A binder for this site on polynucleotide kinase from Acidobacteriota faces a mixed chemical problem. Nonpolar valine, leucine and proline side chains lie among arginines, histidines and aspartates, so covering the greasy patches risks stripping water from the charges beside them.

Target sequence: MRVNLDNPSRPLVCVDLNGVLDAYTGWKDPDHWDPPRPGARAFLEALHAQGFDIVVFTTRHPAGVRRWLREHNFHDLVTAVTRRKPPAHVFIDDRAICFQGDFDQALKQVIGFKAHWEP

Starting nanobody (VHH): EVQLVESGGGQVETGGSLRLSCQASGSLDDFWNVAWFRQRPGKEREFVATIDLDDDDRTYGSSVKGRFTISRDNAKSTVYLQMNSLKPEDTAVYYCYALSSTGPSWGQGTQVTVSS

Folding the sequences together gives this model.
């Protein structure tokens, strides 16, 4: 009997780089990269332990993000880097509204939105 | 579900070479990224290589860099892993992975065994 343990039904979590995995302080220039946020690797390891696969969803050029992941030893925890939005179990993004079916509430959240790293 | 079928596994002696194939049931134009992972006996699944199908950017795991090469043939809807200078530590089941607008897909795996 062949057991397909790692296989294909692991739910996907999409994680942003800037403001989530890194200690982002706002845009500087295209060549600037922030260090990893404390606890980021442990968080990805915990996701793996709970049965999730991880994709990094980014607006930056994927080659640069893959280099950053390798330099900081995250590459073994991530199955892909993409600028495209795949179907996923959940997205972790510092600039997002968790929509709960109420457009009036969502509008207020958009108007008042401020990322955690903004003053 | 997208079908990914690996082939080319087998037994080879240390220092030998193998080429794995991952054939997709549809056009590679529908995929954003294709990768190879492997699971060695008693170990967690580990990253081997990836190719970004938008720009052909390639990334390798540290244990295989310089020995393995990922490539593609769009006409055959196939991604390859050329494995050179094989070591007993490369013994594993090798899995093909692809990411597209329909989400992740995994192949069933192909066994590679490197003998002393």

All structures and outcomes here are model predictions, untested by experiment. Residues are numbered sequentially along each chain, without an antibody numbering scheme. Every substitution is in the binder, whose variable loops are CDR1, CDR2 and CDR3. Each trial is compared with the template, meaning the best design so far.

## Trial 1: Positions 52, 57 and 97

What happens with Asp52 to Thr, Asp57 to Ser and Tyr97 to Leu?

Prediction: The modelled interaction gets much weaker. In the template, both CDR2 aspartates form salt bridges with target Arg66, while Tyr97 in CDR3 hydrogen-bonds to and rests against target Thr79. The variant cannot be placed reliably. Losing these polar links together is a plausible cause, and the starting design remains the template.

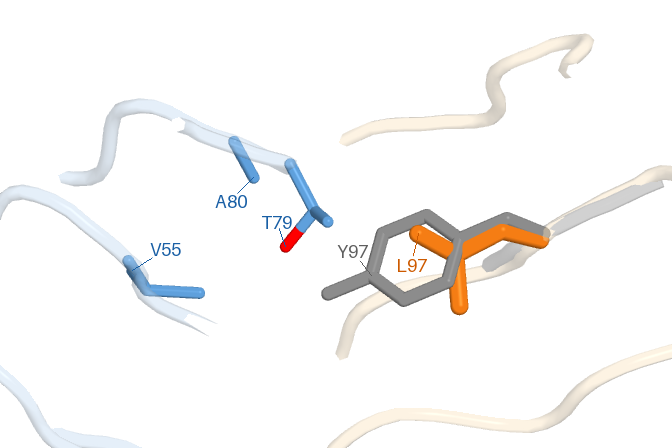
Tyr97 to Leu overlaid on the template's pose, with the old side chain gray, the new orange, and target Val55, Thr79 and Ala80 blue. Here and below, any dashes link polar atoms that lie close in one sampled model; the discussion ignores those that don't recur across predictions.

## Trial 2: Positions 55 and 97

What follows from Asp55 to Phe and Tyr97 to Asn?

Prediction: The variant is predicted to bind more tightly. Asp55 in CDR2 only grazes target His61, whereas Phe55 lies against target His61, Pro62 and Arg83, which offer surfaces suited to an aromatic ring. Asn97 still touches target Thr79 but lacks the hydrogen bond, and binder Phe47 gains contacts with target His75 and Asp76. Neither substitution is tested alone, and both are carried forward.

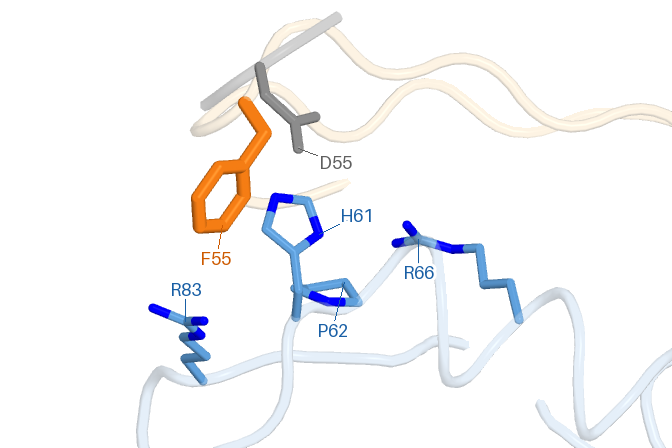
Asp55 to Phe, with target His61, Pro62, Arg66 and Arg83.

## Trial 3: Positions 57, 102 and 104

How do Asp57 to Thr, Thr102 to Gly and Pro104 to Leu fare?

Prediction: Together they are expected to help. Leu104 in CDR3 keeps proline's contacts with target Leu12 and Asp53 and also reaches Thr79. Binder positions 57 and 102 only skim the target before and after. Leucine's longer reach may outweigh packing lost elsewhere, at target Val55, Asp76 and Ala80, though its share is unknown. All three enter the template.

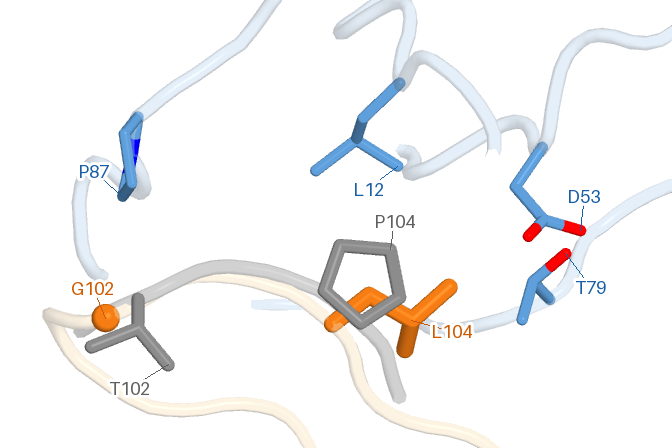
Pro104 to Leu and Thr102 to Gly, with target Leu12, Asp53, Thr79 and Pro87.

## Trial 4: Positions 54 and 100

What is the effect of Asp54 to Thr with Ser100 to Arg?

Prediction: The predicted effect is strongly negative. Asp54 in CDR2 forms a salt bridge with target Arg84, which neutral Thr54 hardly reaches. Ser100 in CDR3 brushes target Pro86 and Pro87, while Arg100 finds no lasting partner. A more positive binder probably suits this basic loop poorly, and the pair is dropped.

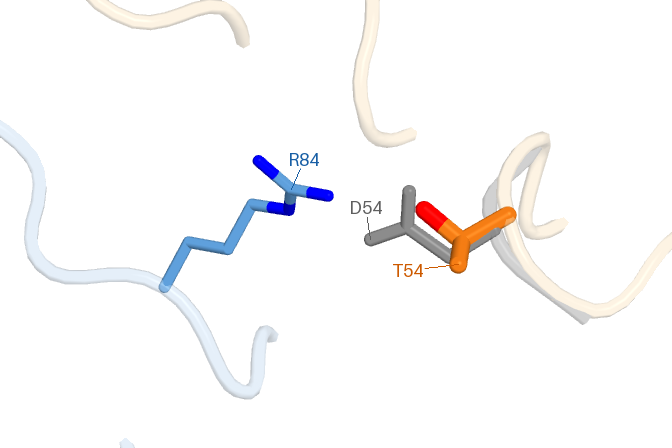
Asp54 to Thr, with target Arg84.

## Trial 5: Positions 55, 99 and 102

What comes of Phe55 to Tyr, Leu99 to Phe and Gly102 to Leu?

Prediction: This set is expected to hurt badly. In the template, Phe55 covers the patch around target Pro62, Leu99 in CDR3 meets target Thr82 and Pro86, and Gly102 lies near target Pro87. Every replacement is larger, so crowding is possible, but there is no dependable pose to confirm it. The template stands.

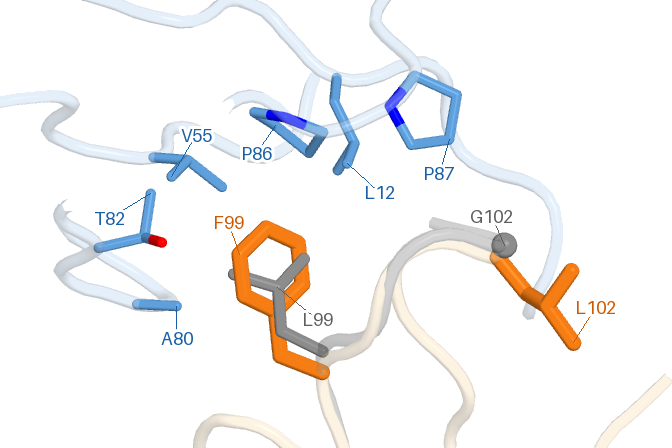
Leu99 to Phe and Gly102 to Leu, with target Val55, Thr82, Pro86 and Pro87.

## Trial 6: Positions 103 and 104

How does the binder respond to Gly103 to Trp and Leu104 to Lys?

Prediction: It is predicted to bind far more weakly, and neither substitution is kept. Gly103 has only a glancing contact with target Pro87, while Leu104 sits against target Leu12, Asp53 and Thr79. No clear binding position emerges for the variant. Lysine may put charge against nonpolar surface, and tryptophan may distort CDR3.

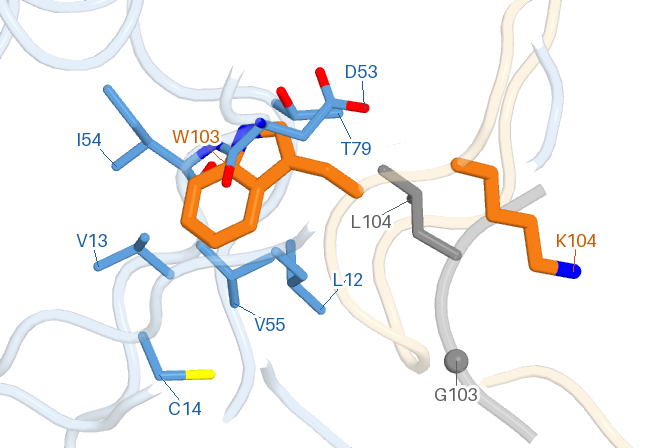
Leu104 to Lys and Gly103 to Trp on the template's pose, with target Leu12, Asp53, Val55 and Thr79.

## Trial 7: Positions 32 and 99

What do Trp32 to Tyr and Leu99 to Trp do?

Prediction: The modelled interaction weakens sharply, so the template is unchanged. Trp32 in CDR1 spreads across target Arg84, Lys85 and Pro86, and binder Leu99 meets that same proline. The variant's placement is uncertain, but tyrosine may cover too little of the loop while tryptophan overfills leucine's space.

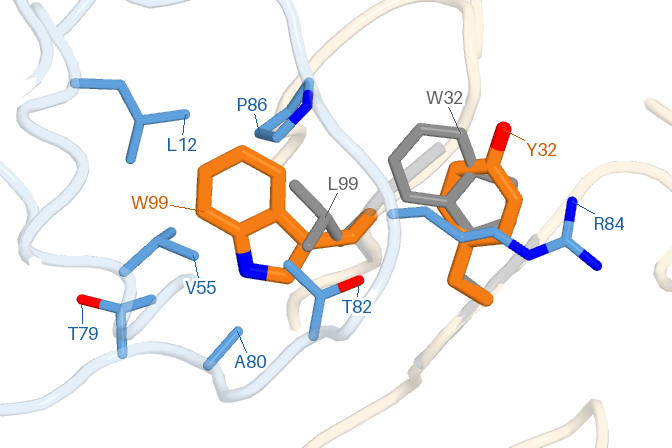
Leu99 to Trp and Trp32 to Tyr on the template's pose, with target Val55, Thr82, Arg84 and Pro86.

## Trial 8: Positions 97, 100 and 104

What results from Asn97 to Glu, Ser100 to Arg and Leu104 to Phe?

Prediction: A large negative effect is predicted, and the set is discarded. Asn97 and Ser100 touch the target only lightly, whereas Leu104 nestles against target Leu12, Asp53 and Thr79. Without a trustworthy pose, the contacts cannot show whether the new charges or the bulkier ring is responsible.

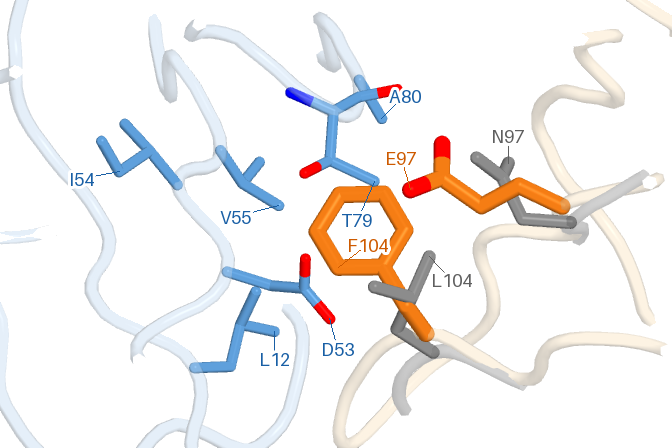
Leu104 to Phe and Asn97 to Glu on the template's pose, with target Leu12, Asp53 and Thr79.

## Trial 9: Positions 55 and 99

What changes with Phe55 to Ile and Leu99 to Ile?

Prediction: The variant is predicted to bind more weakly. Ile55 keeps target His61 and Pro62 but loses Arg83, perhaps because it has no flat ring to offer arginine. Ile99 retains target Pro86 and trades Thr82 for Val55 and Ala80. Despite those new contacts, the template stays.

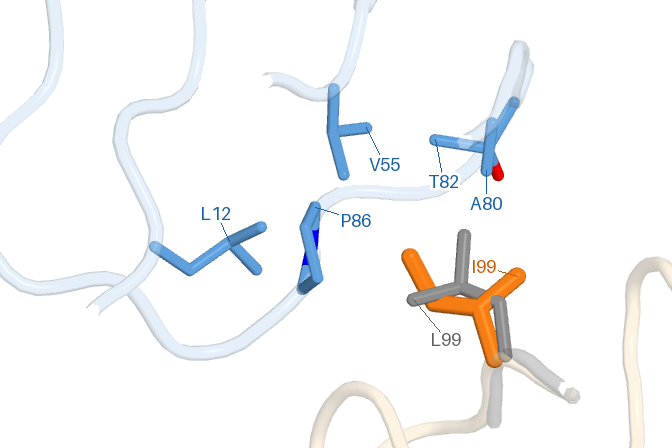
Leu99 to Ile, with target Leu12, Val55, Ala80, Thr82 and Pro86.

## Trial 10: Positions 54, 55 and 97

Where do Asp54 to Glu, Phe55 to Asp and Asn97 to Tyr lead?

Prediction: They are expected to hurt greatly and are not retained. The variant, which has no reliable pose, reverses trial 2 and lengthens the acid paired with target Arg84. Removing the ring from target His61, Pro62 and Arg83 may contribute, as may altered salt-bridge geometry.

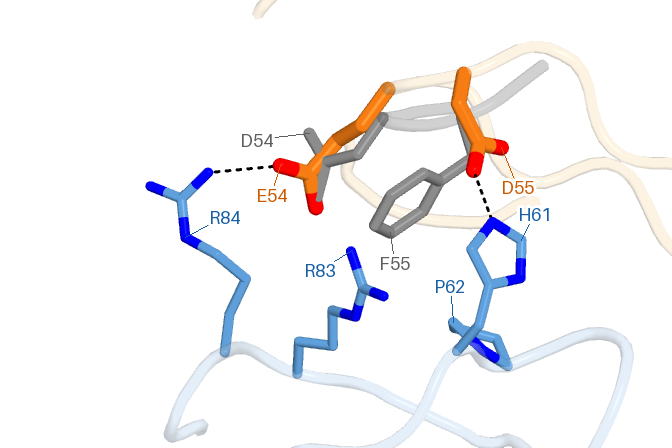
Phe55 to Asp and Asp54 to Glu, with target His61, Pro62, Arg83 and Arg84.

## Trial 11: Positions 33 and 53

What happens with Asn33 to Val and Leu53 to Phe?

Prediction: The modelled interaction gets stronger, and both join the template. Position 33 in CDR1 only brushes target Ala80 and Val81 either way, and position 53 in CDR2 has no persistent target contact. Binder Leu99 regains target Val55, while framework contacts with target Thr79 and Leu5 are lost. These contacts do not clearly explain the gain, which could reflect loop shape.

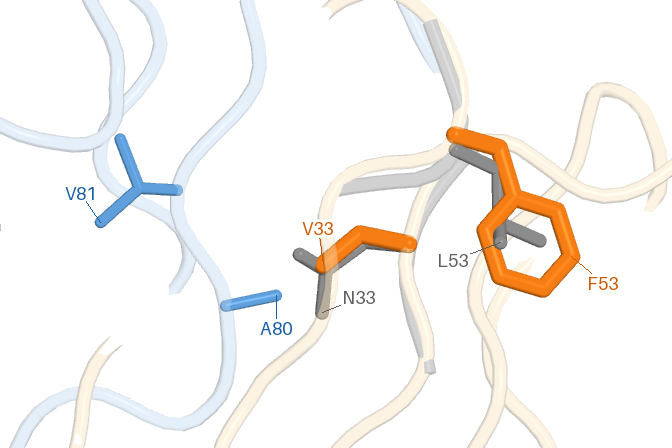
Asn33 to Val and Leu53 to Phe, with target Ala80 and Val81.

## Trial 12: Positions 97 and 100

How do Asn97 to Arg and Ser100 to Ala fare?

Prediction: Much weaker binding is predicted, so the template holds. Asn97 just reaches target Thr79, and Ser100 skims target Pro86 and Pro87. The variant cannot be positioned with confidence. Light contact need not mean spare room, and a long, charged arginine may not fit.

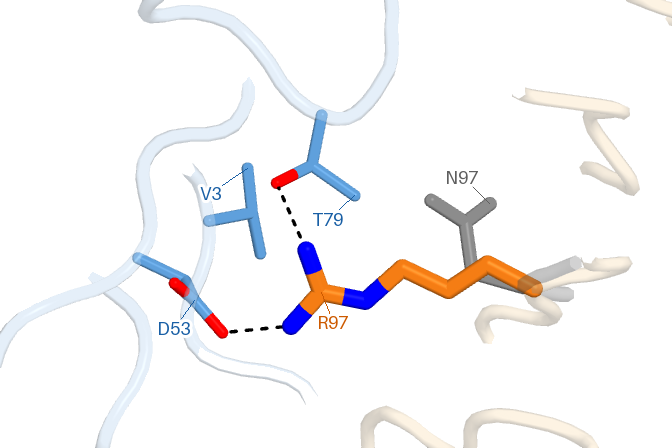
Asn97 to Arg, with target Val3, Asp53 and Thr79.

## Trial 13: Positions 33 and 59

What follows from Val33 to Asn and Thr59 to Ser?

Prediction: The predicted effect is about neutral, and the template is kept. Asn33 adds a hydrogen bond to the backbone of target Val81. Ser59 in CDR2, lacking threonine's methyl group, keeps target Arg66 but loses Ala63. Framework contacts appear while binder Leu99 leaves target Val55, so gains and losses may cancel.

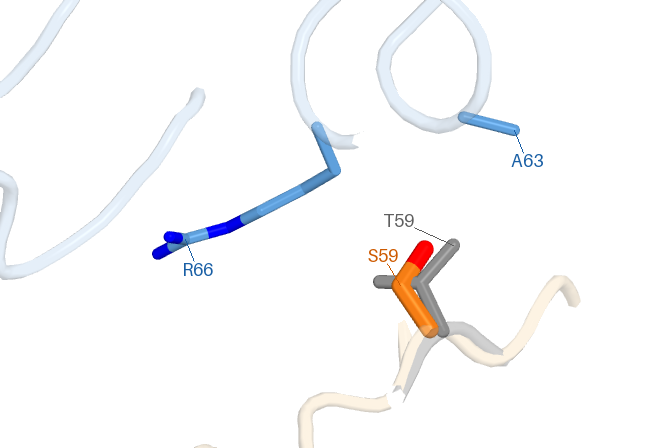
Thr59 to Ser, with target Ala63 and Arg66.

## Trial 14: Positions 33 and 55

What is the effect of Val33 to Gln with Phe55 to Glu?

Prediction: The modelled interaction becomes far weaker. Gln33 gains hydrogen bonds to target Arg66 and the Val81 backbone, but Glu55 scarcely touches target His61 and gives up Pro62 and Arg83. Binder Phe47, Asp52 and Thr59 also lose packing. The new hydrogen bonds apparently cannot repay these losses, and both substitutions are dropped.

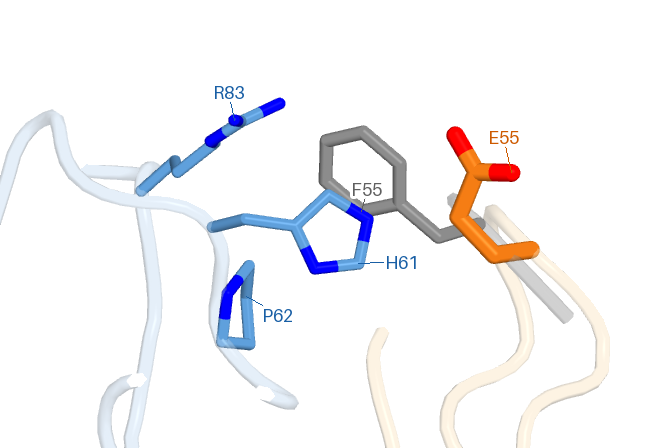
Phe55 to Glu, with target His61, Pro62 and Arg83.

## Trial 15: Positions 32 and 102

What do Trp32 to Arg and Gly102 to Ser do?

Prediction: The pair is expected to hurt severely and is set aside. Arginine replaces the broad ring lying on target Arg84, Lys85 and Pro86 with a charge that this loop may repel. Serine could also restrict CDR3 near target Pro87. With no settled pose, both explanations are tentative.

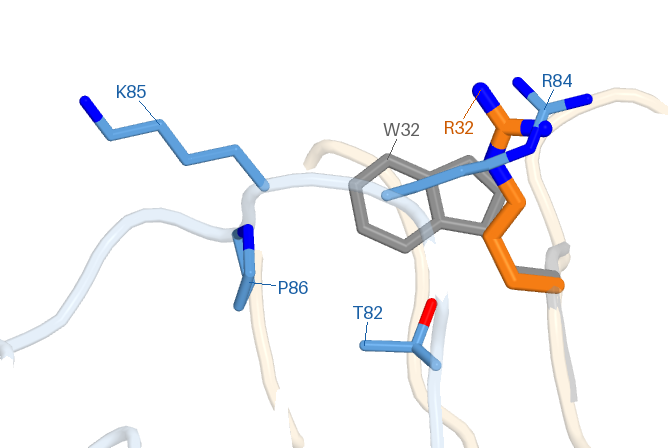
Trp32 to Arg on the template's pose, with target Thr82, Arg84, Lys85 and Pro86.

## Trial 16: Positions 54 and 104

What comes of Asp54 to Trp and Leu104 to Gly?

Prediction: The variant is predicted to bind much more weakly and is not adopted. Tryptophan cannot form the salt bridge to target Arg84, and glycine has no side chain to lay against target Leu12, Asp53 and Thr79. No convincing pose results, and either loss could be responsible.

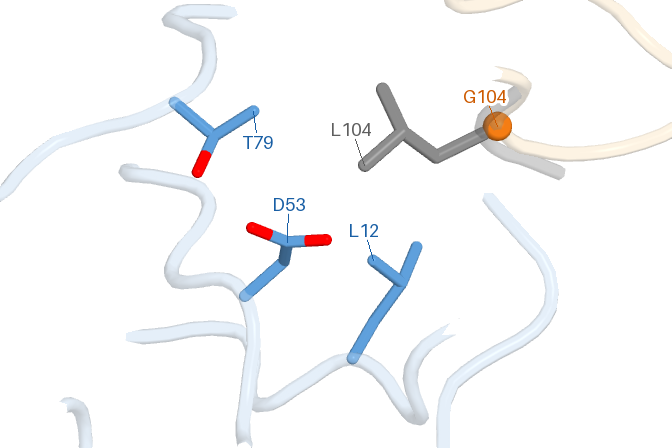
Leu104 to Gly on the template's pose, with target Leu12, Asp53 and Thr79.

## What this target wants

The best design comes from trial 11 and is predicted to bind far more tightly than the start. It carries Asn33 to Val, Leu53 to Phe, Asp55 to Phe, Asp57 to Thr, Tyr97 to Asn, Thr102 to Gly and Pro104 to Leu.

Final sequence: EVQLVESGGGQVETGGSLRLSCQASGSLDDFWVVAWFRQRPGKEREFVATIDFDFDTRTYGSSVKGRFTISRDNAKSTVYLQMNSLKPEDTAVYYCNALSSGGLSWGQGTQVTVSS

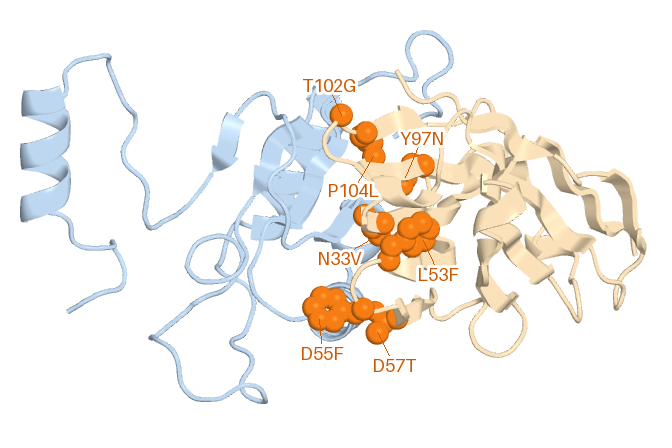
The final complex, with the target pale blue, the binder pale orange and side chains that differ from the start as orange spheres.

Because substitutions always come in groups, preferences at single positions are inferences. The predictions favor aromatic rings at binder Trp32, against target Arg84, Lys85 and Pro86, and at binder Phe55, against target His61, Pro62 and Arg83. They also favor a short acid, Asp54, opposite target Arg84.

In CDR3, they favor medium-sized aliphatic side chains: Leu99 on target Val55 and Thr82, and Leu104 on target Leu12, Asp53 and Thr79. The unchanged framework completes the modelled interface, with Arg45 pairing with target Asp53, Phe37 and Trp106 on target Thr79, and Phe47 on target Arg66 and His75.

Binder positions 33 and 59 appear to tolerate small exchanges. The predictions disfavor combinations that remove Asp54, put charge at 32, 55, 97, 100 or 104, or place bulky rings at 99, 103 or 104.